Mutating a nanobody against a Streptococcus suis DUF1642 protein

The starting design was a nanobody (VHH) modelled against a DUF1642 domain-containing protein from Streptococcus suis, which it met with framework residues as well as all three CDR loops. The structures and effects described here all came from computer prediction, and none was measured.

Target sequence: AWLDGYEVEQEQLYTVEIPNNGGTLILACINHAIKLVDGNKHLPGKFTKESIEYAGFDWALKWAKPAEVE

Starting nanobody: QVQLQESGGGLVQAGGSLRLSCAASGRSISRDAMGWFRQAPGKEREFVAAINRNGDILYDADSVKGRFAISRDNAKNTVYLQMNSLKPEDTAVYYCAAFESASSSSPHGGEDYWGQGTQVTVSS

This is the structural model for those sequences.
């Protein structure tokens, strides 16, 4: 429940899926790090924009799609 | 005006090697992620390898892993693809791409820049 005068902003999560022959490449969490991997072998992870940028994938945000937080 | 120019392609026998170069002009690529892609006849474009601005390898396709190596020389504004143990299946047009970093004016990443491609043909 929300309290009057107090708002908690949830960070938007994203999936990143880059088109590739035979499917997609996606960002996933592998061994505690964000990695670009074959979407046929892994499910896309959900990450904040800031974590994607920090991992060195800011260039891939054009393929980012909002993901559900819950 | 930004241009990426690939070179080093050609005809090679199976088992041979080629080194592709991608020279950039009109901007520095030192802060870009760089990639090599290929497209064989009748197939969709395939991501081959990618390298981050600091030189970390971001991606190597399973089809080329252990045989191809991406590298960069920021002082020469150039990215390379060393291709060893070439197979007929590697026959394709190879494209270099530069992926501009995100900024406040381009919060989802900047422009993508592409070369015109260089043909690699591997004979059996």
């Amino acid at each position: 429940a929300w309290l009057d005068g107090y708002e908690v902003e949830q960070e938007q999560l994203y999936t990143v899926e880059i088109p590739n022959n035979g499917g997609t490449l996606i960002l996933a969490c592998i061994n505690h790090a964000i990695k670009l991997v074959d979407g046929n072998k892994h499910l896309p992870g959900k990450f904040t924009k800031e974590s994607i940028e920090y991992a060195g994938f800011d260039w891939a945000l054009k393929w980012a799609k909002p993901a559900e937080v819950e | 005006q930004v241009q990426l120019q690939e070179s080093g392609g050609g005809l090679v026998q199976a088992g041979g090697s080629l080194r592709l170069s991608c020279a950039a002009s009109g901007r520095s690529i030192s802060r870009d992620a760089m990639g090599w892609f290929r497209q064989a006849p009748g197939k969709e474009r395939e991501f081959v390898a990618a390298i981050n601005r600091n030189g970390d390898i971001l991606y190597d396709a399973d089809s080329v892993k252990g045989r191809f190596a991406i590298s960069r020389d920021n002082a020469k504004n150039t990215v390379y693809l060393q291709m060893n143990s070439l197979k007929p299946e590697d026959t394709a047009v190879y494209y270099c791409a530069a992926f501009e970093s995100a900024s406040s004016s381009s919060p989802h990443g900047g422009e993508d820049y592409w070369g015109q491609g260089t043909q690699v043909t591997v004979s059996s």

Numbering is sequential along each chain, without an antibody scheme. The binder's Ala33, Leu58 and Phe99 gathered around target Trp59, while CDR3 also reached target Lys49, Asp58, Leu61 and Lys62. Binder Arg53 formed a salt bridge with that same Asp58. In the framework, Arg45 and Phe47 hydrogen bonded through their backbones to target Asn21 and Asn20, and binder Asp62 paired with target Lys41.

The first mutant, p.Asp56Gly in CDR2, left predicted binding about the same. Neither the aspartate nor the glycine kept up any contact with the target, so there was apparently little to lose. The starting design remained the running best.

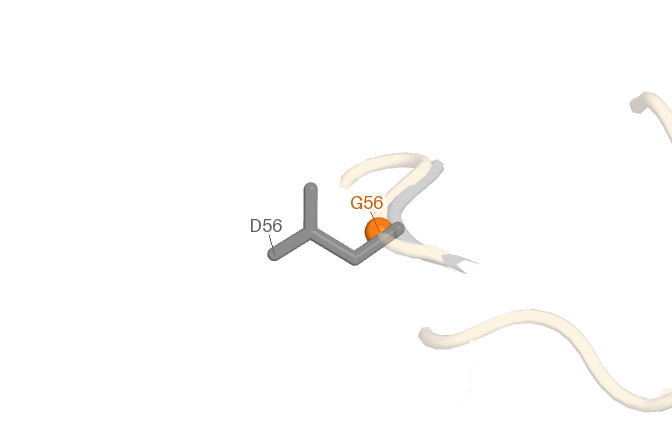
The p.Asp56Gly site, with old in gray and new in orange; target residues, blue in close-ups, are too distant to appear here. Only one of the repeated predictions is pictured each time, with dashes for its possible hydrogen bonds; the text counts only contacts that most of the models share.

The mutant p.Ala33Pro + p.Ser101Arg + p.His108Trp outperformed the start in silico and became the running best. In CDR1, proline lay against target Trp59 as alanine had. In CDR3, Ser101 had only grazed target Asp58, whereas the longer, positive arginine rested against it and formed a salt bridge. Trp108 kept the histidine's contact with target Leu61 and its backbone hydrogen bond to Lys62, and the larger ring also reached target Tyr14 and Lys49. Binder Phe47 gained contact with target Trp59 too. This mutant alone could not apportion the credit.

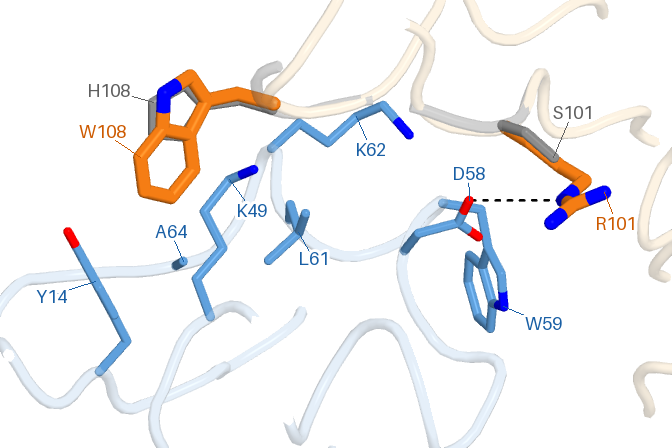
The p.His108Trp and p.Ser101Arg mutations with target Tyr14, Lys49, Asp58, Leu61 and Lys62.

In CDR2, p.Tyr59Phe was predicted to be tolerated, with no real gain, and was not kept. Both rings sat against target Leu25 and Leu36, suggesting that this nonpolar patch had little use for the tyrosine hydroxyl.

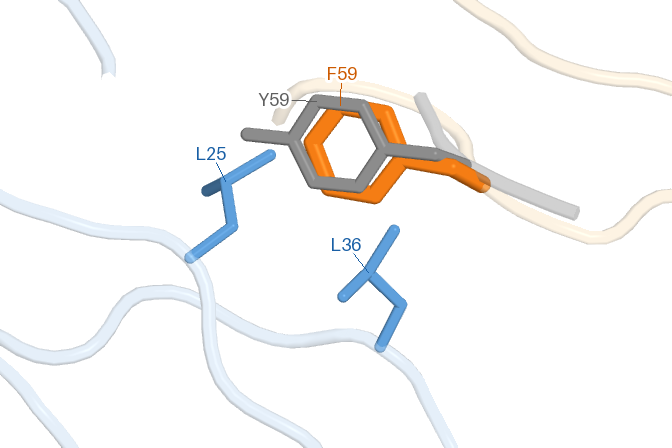
The p.Tyr59Phe mutation beside target Leu25 and Leu36.

Predicted affinity increased with p.Glu100Met in CDR3, which was carried forward. The glutamate had only brushed target Trp59, and methionine brushed Trp59 and Lys62, while binder Ala102 lost its backbone hydrogen bond to target Asp58. Removing a negative charge near that aspartate may have helped, but the contacts did not explain the gain.

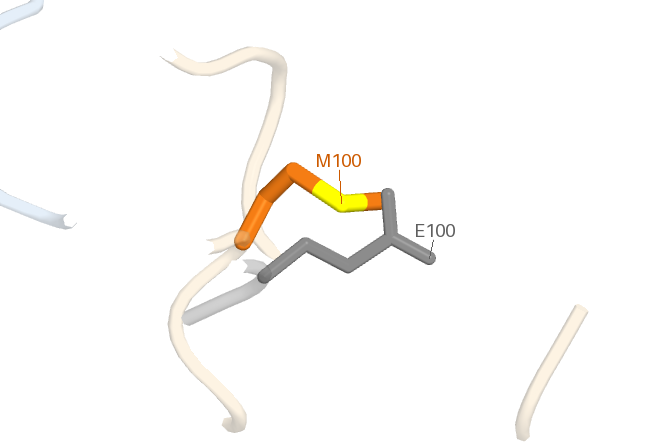
The p.Glu100Met mutation, with no target residue near enough to draw.

The calculation strongly disfavored p.Asn52Gln + p.Trp108Tyr + p.Asp112Tyr. In the running best, Asn52 of CDR2 had skimmed target Gly56, Trp108 had lain against target Tyr14, Lys49, Leu61 and Ala64, and Asp112 of CDR3 had paired with target Lys62. The mutant could not be placed reliably, so its contacts were unknown. The smaller ring and the missing charge were both plausible culprits.

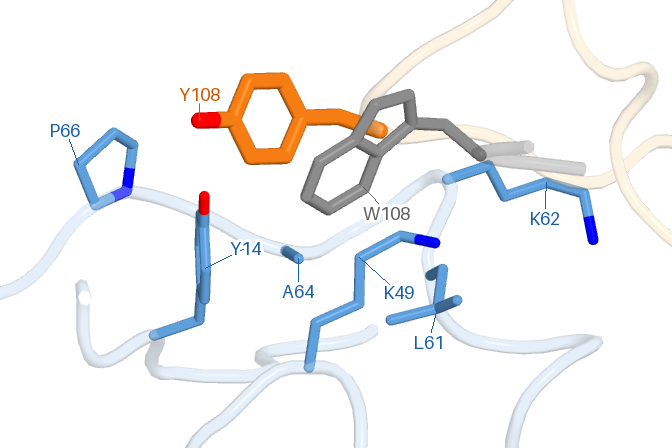
The p.Trp108Tyr mutation laid onto the earlier design's pose, among target Tyr14, Lys49, Leu61 and Ala64.

With p.Pro33Arg, predicted binding was weaker. Arginine retained the contact with target Trp59, hydrogen bonded to the backbone of target Gly56 and formed a salt bridge with Asp58. However, binder Arg101 no longer rested on that aspartate. The arginines may have competed for it, or the rigidity of proline may have been worth more than the added bonds.

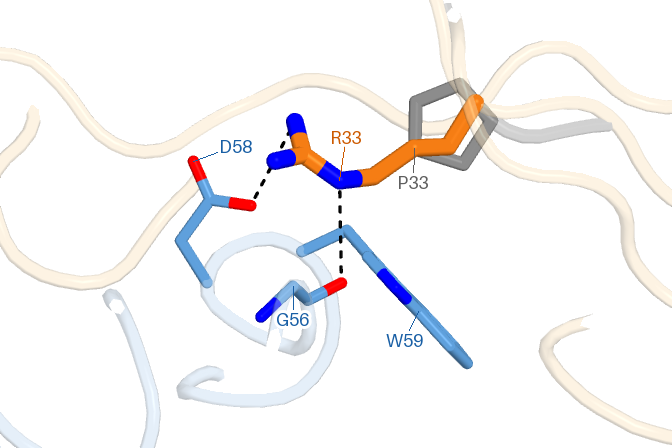
The p.Pro33Arg mutation with target Gly56, Asp58 and Trp59.

The mutant p.Arg101Tyr underperformed badly in silico. Arginine had leaned on target Asp58, while the tyrosine variant gave no trustworthy binding arrangement. A bulky neutral ring was probably a poor substitute for a flexible cation beside an acidic residue.

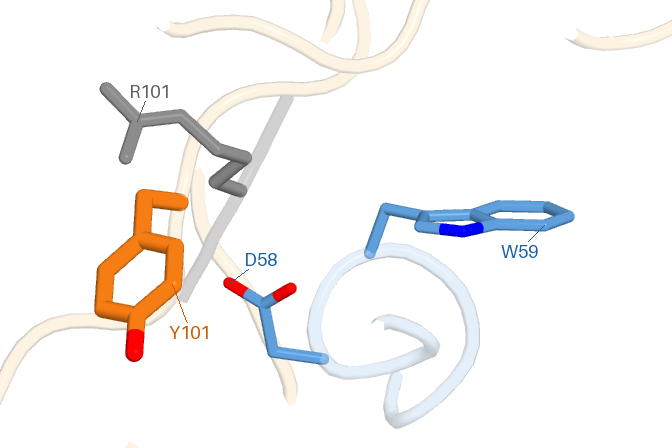
The p.Arg101Tyr mutation with target Asp58 and Trp59.

For p.Asp112Gln, predicted affinity decreased sharply. The salt bridge to target Lys62 gave way to contact with target Trp63, and binder Arg101 lost its packing against target Asp58. As a single mutation, this pointed to the value of the charge pair, which may also have helped to position CDR3.

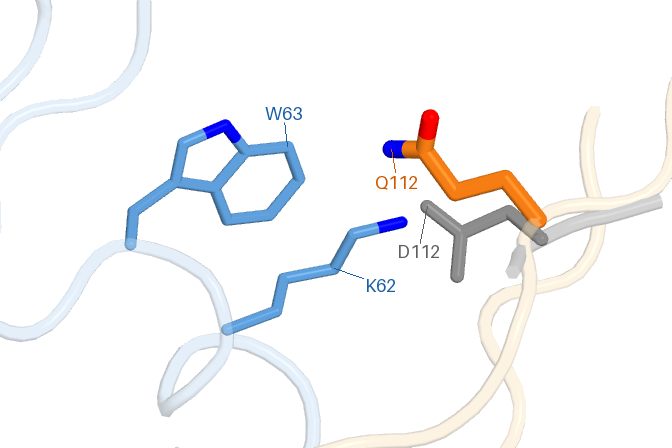
The p.Asp112Gln mutation beside target Lys62 and Trp63.

The CDR2 mutation p.Arg53Trp was predicted to be advantageous and joined the running best. By then Arg53 had lost its original salt bridge and had no consistent target contact, and tryptophan made none either. The contacts offered no explanation, although an effect on loop shape was possible.

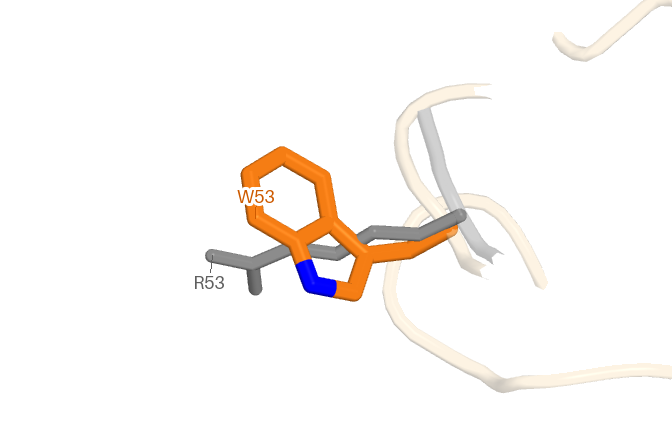
The p.Arg53Trp mutation, with no target residue within drawing range.

Tried again on this new background, p.Tyr59Phe made no appreciable difference to predicted binding. Phenylalanine once more covered target Leu25 and Leu36 as tyrosine did, and the running best kept its tyrosine.

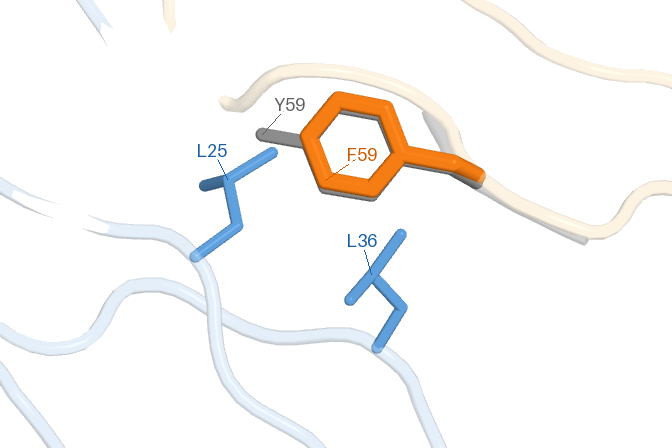
Target Leu25 and Leu36 alongside the p.Tyr59Phe mutation.

The CDR3 mutant p.Phe99Leu + p.Ala102Phe + p.Gly110Thr was predicted to be very damaging. Leu99 still met target Trp59, but Phe102 lost the alanine's contact with target Asp58, and Thr110 lost the glycine's light touch on target Lys62. Elsewhere, binder Leu58 left target Trp59, Pro107 lost its backbone hydrogen bond to target Lys49, and Trp108 left target Tyr14. Such scattered losses suggested that added bulk had shifted the loop, though no one mutation could be blamed.

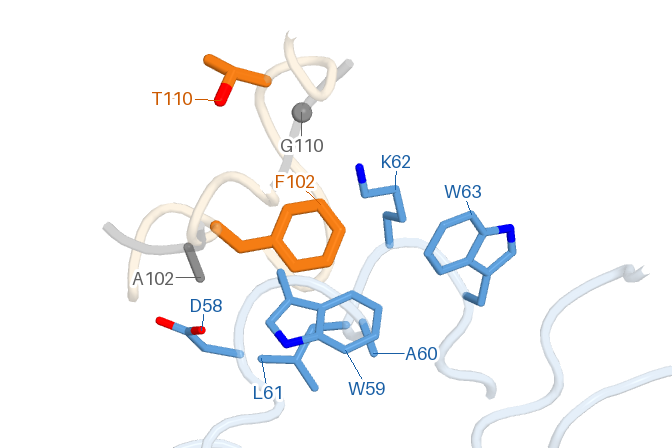
The p.Ala102Phe and p.Gly110Thr mutations along the target stretch from Asp58 to Trp63.

Predicted binding was much weaker with p.Ala102Arg. Alanine had fitted against target Asp58. Arginine instead reached target Leu61 and Glu53, forming a salt bridge with the latter, but also came close to the positive target Lys49. Repulsion, or the difficulty of housing a long side chain there, probably outweighed the new pairing.

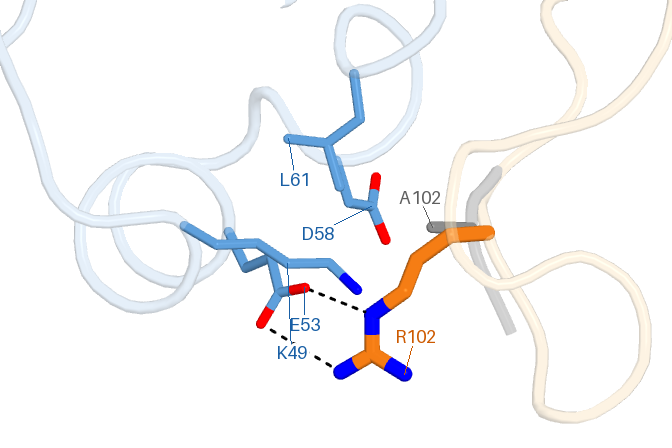
The p.Ala102Arg mutation among target Lys49, Glu53, Asp58 and Leu61.

The reversion p.Pro33Ala + p.Arg101Ser + p.Trp108His was heavily disfavored by the calculation. Ala33 still touched target Trp59, but Ser101 gave up the salt bridge to target Asp58. His108 held the backbone hydrogen bond to target Lys62 without the tryptophan's packing against Tyr14, Lys49, Leu61 and Ala64. The earlier trio evidently still mattered with Met100 and Trp53 in the binder.

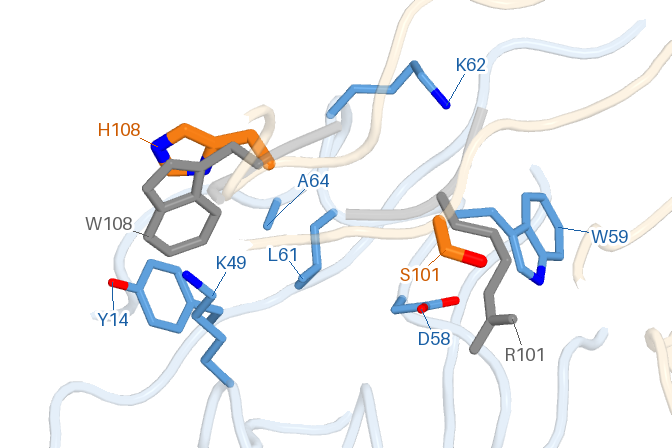
The p.Trp108His and p.Arg101Ser mutations with target Tyr14, Lys49, Asp58, Leu61 and Ala64.

With p.Tyr59Pro + p.Gly110Pro + p.Asp112Glu, predicted affinity decreased greatly, and the model found no dependable placement. Previously, Tyr59 had covered target Leu25 and Leu36, Gly110 had grazed target Lys62, and Asp112 had paired with that lysine. The prolines could have distorted the backbone, and glutamate could have been too long for the pairing, but these effects were not separated.

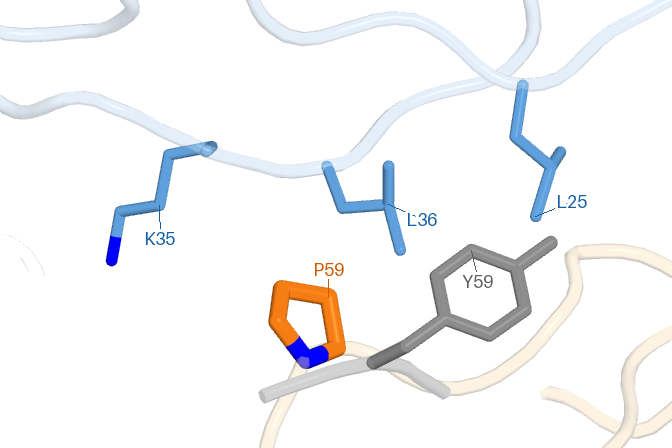
The p.Tyr59Pro mutation laid onto the earlier design's pose, near target Leu25, Lys35 and Leu36.

On its own, p.Arg101Ser underperformed the running best in silico. Serine only skimmed target Asp58 and Trp59, losing the arginine's packing and salt bridge. Binder Ala102 regained its backbone hydrogen bond to target Asp58, but that did not compensate. This supported a contribution from Arg101 itself, probably through its reach and charge.

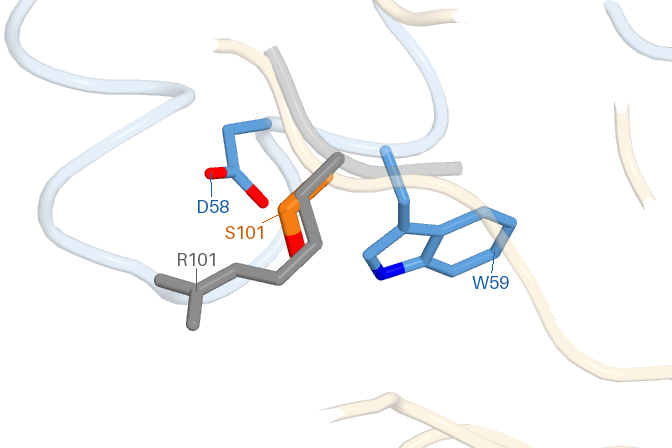
The p.Arg101Ser mutation next to target Asp58 and Trp59.

The calculation disfavored p.Pro33Ser as well. Serine contacted target Trp59 as proline had, and the hydrogen bond from binder Ala102 to target Asp58 returned, so the contacts did not account for the loss. Since arginine had also fallen short here, the rigid, nonpolar proline ring may have suited this spot better than either polar side chain.

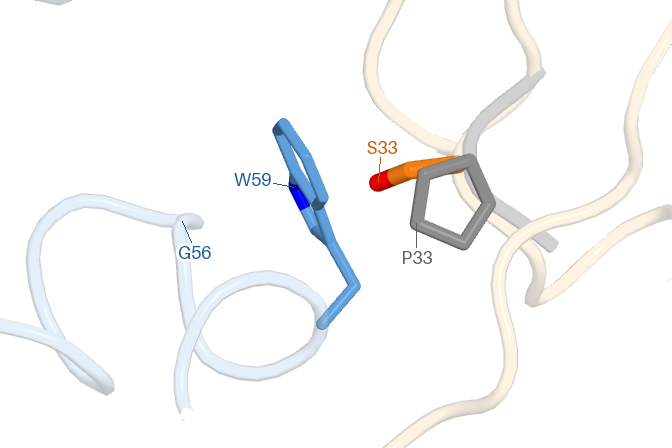
The p.Pro33Ser mutation near target Gly56 and Trp59.

The best design overall carried p.Ala33Pro + p.Arg53Trp + p.Glu100Met + p.Ser101Arg + p.His108Trp. Its predicted binding was far stronger than that of the start, and its interface was modelled with confidence.

Final nanobody: QVQLQESGGGLVQAGGSLRLSCAASGRSISRDPMGWFRQAPGKEREFVAAINWNGDILYDADSVKGRFAISRDNAKNTVYLQMNSLKPEDTAVYYCAAFMRASSSSPWGGEDYWGQGTQVTVSS

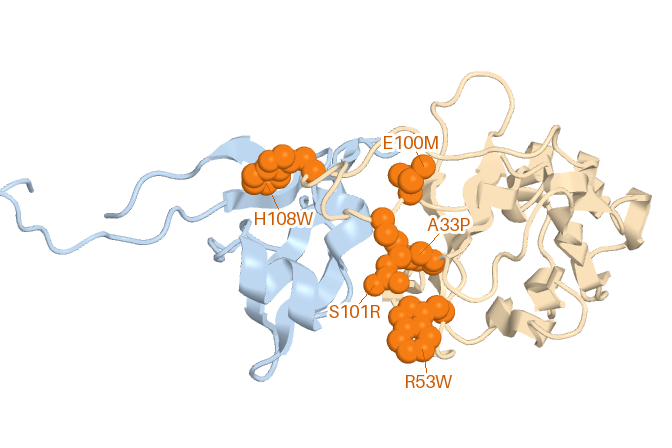
The whole final complex, with the target pale blue, the binder pale orange and the side chains that differ from the start as orange spheres.

The predictions favored a binder that surrounded target Trp59 with nonpolar side chains, here Pro33, Phe47, Leu58 and Phe99, and matched the neighboring charges, with Arg101 at target Asp58 and Asp112 at target Lys62. They also appeared to favor a large aromatic at binder position 108, against target Tyr14, Lys49, Leu61 and Ala64, although that position was never mutated alone. Either tyrosine or phenylalanine at binder position 59 served for target Leu25 and Leu36. The framework contacts with target Asn20, Asn21 and Lys41 persisted but went untested, and the binder's Trp53 and Met100 were favored without a clear structural reason.

The changes to avoid, by the same predictions, were removing the charge at binder position 101 or 112, replacing Pro33 with a polar residue, and putting a large side chain in place of Ala102. A new salt bridge was not enough to improve predicted binding when it displaced an existing contact or brought like charges together.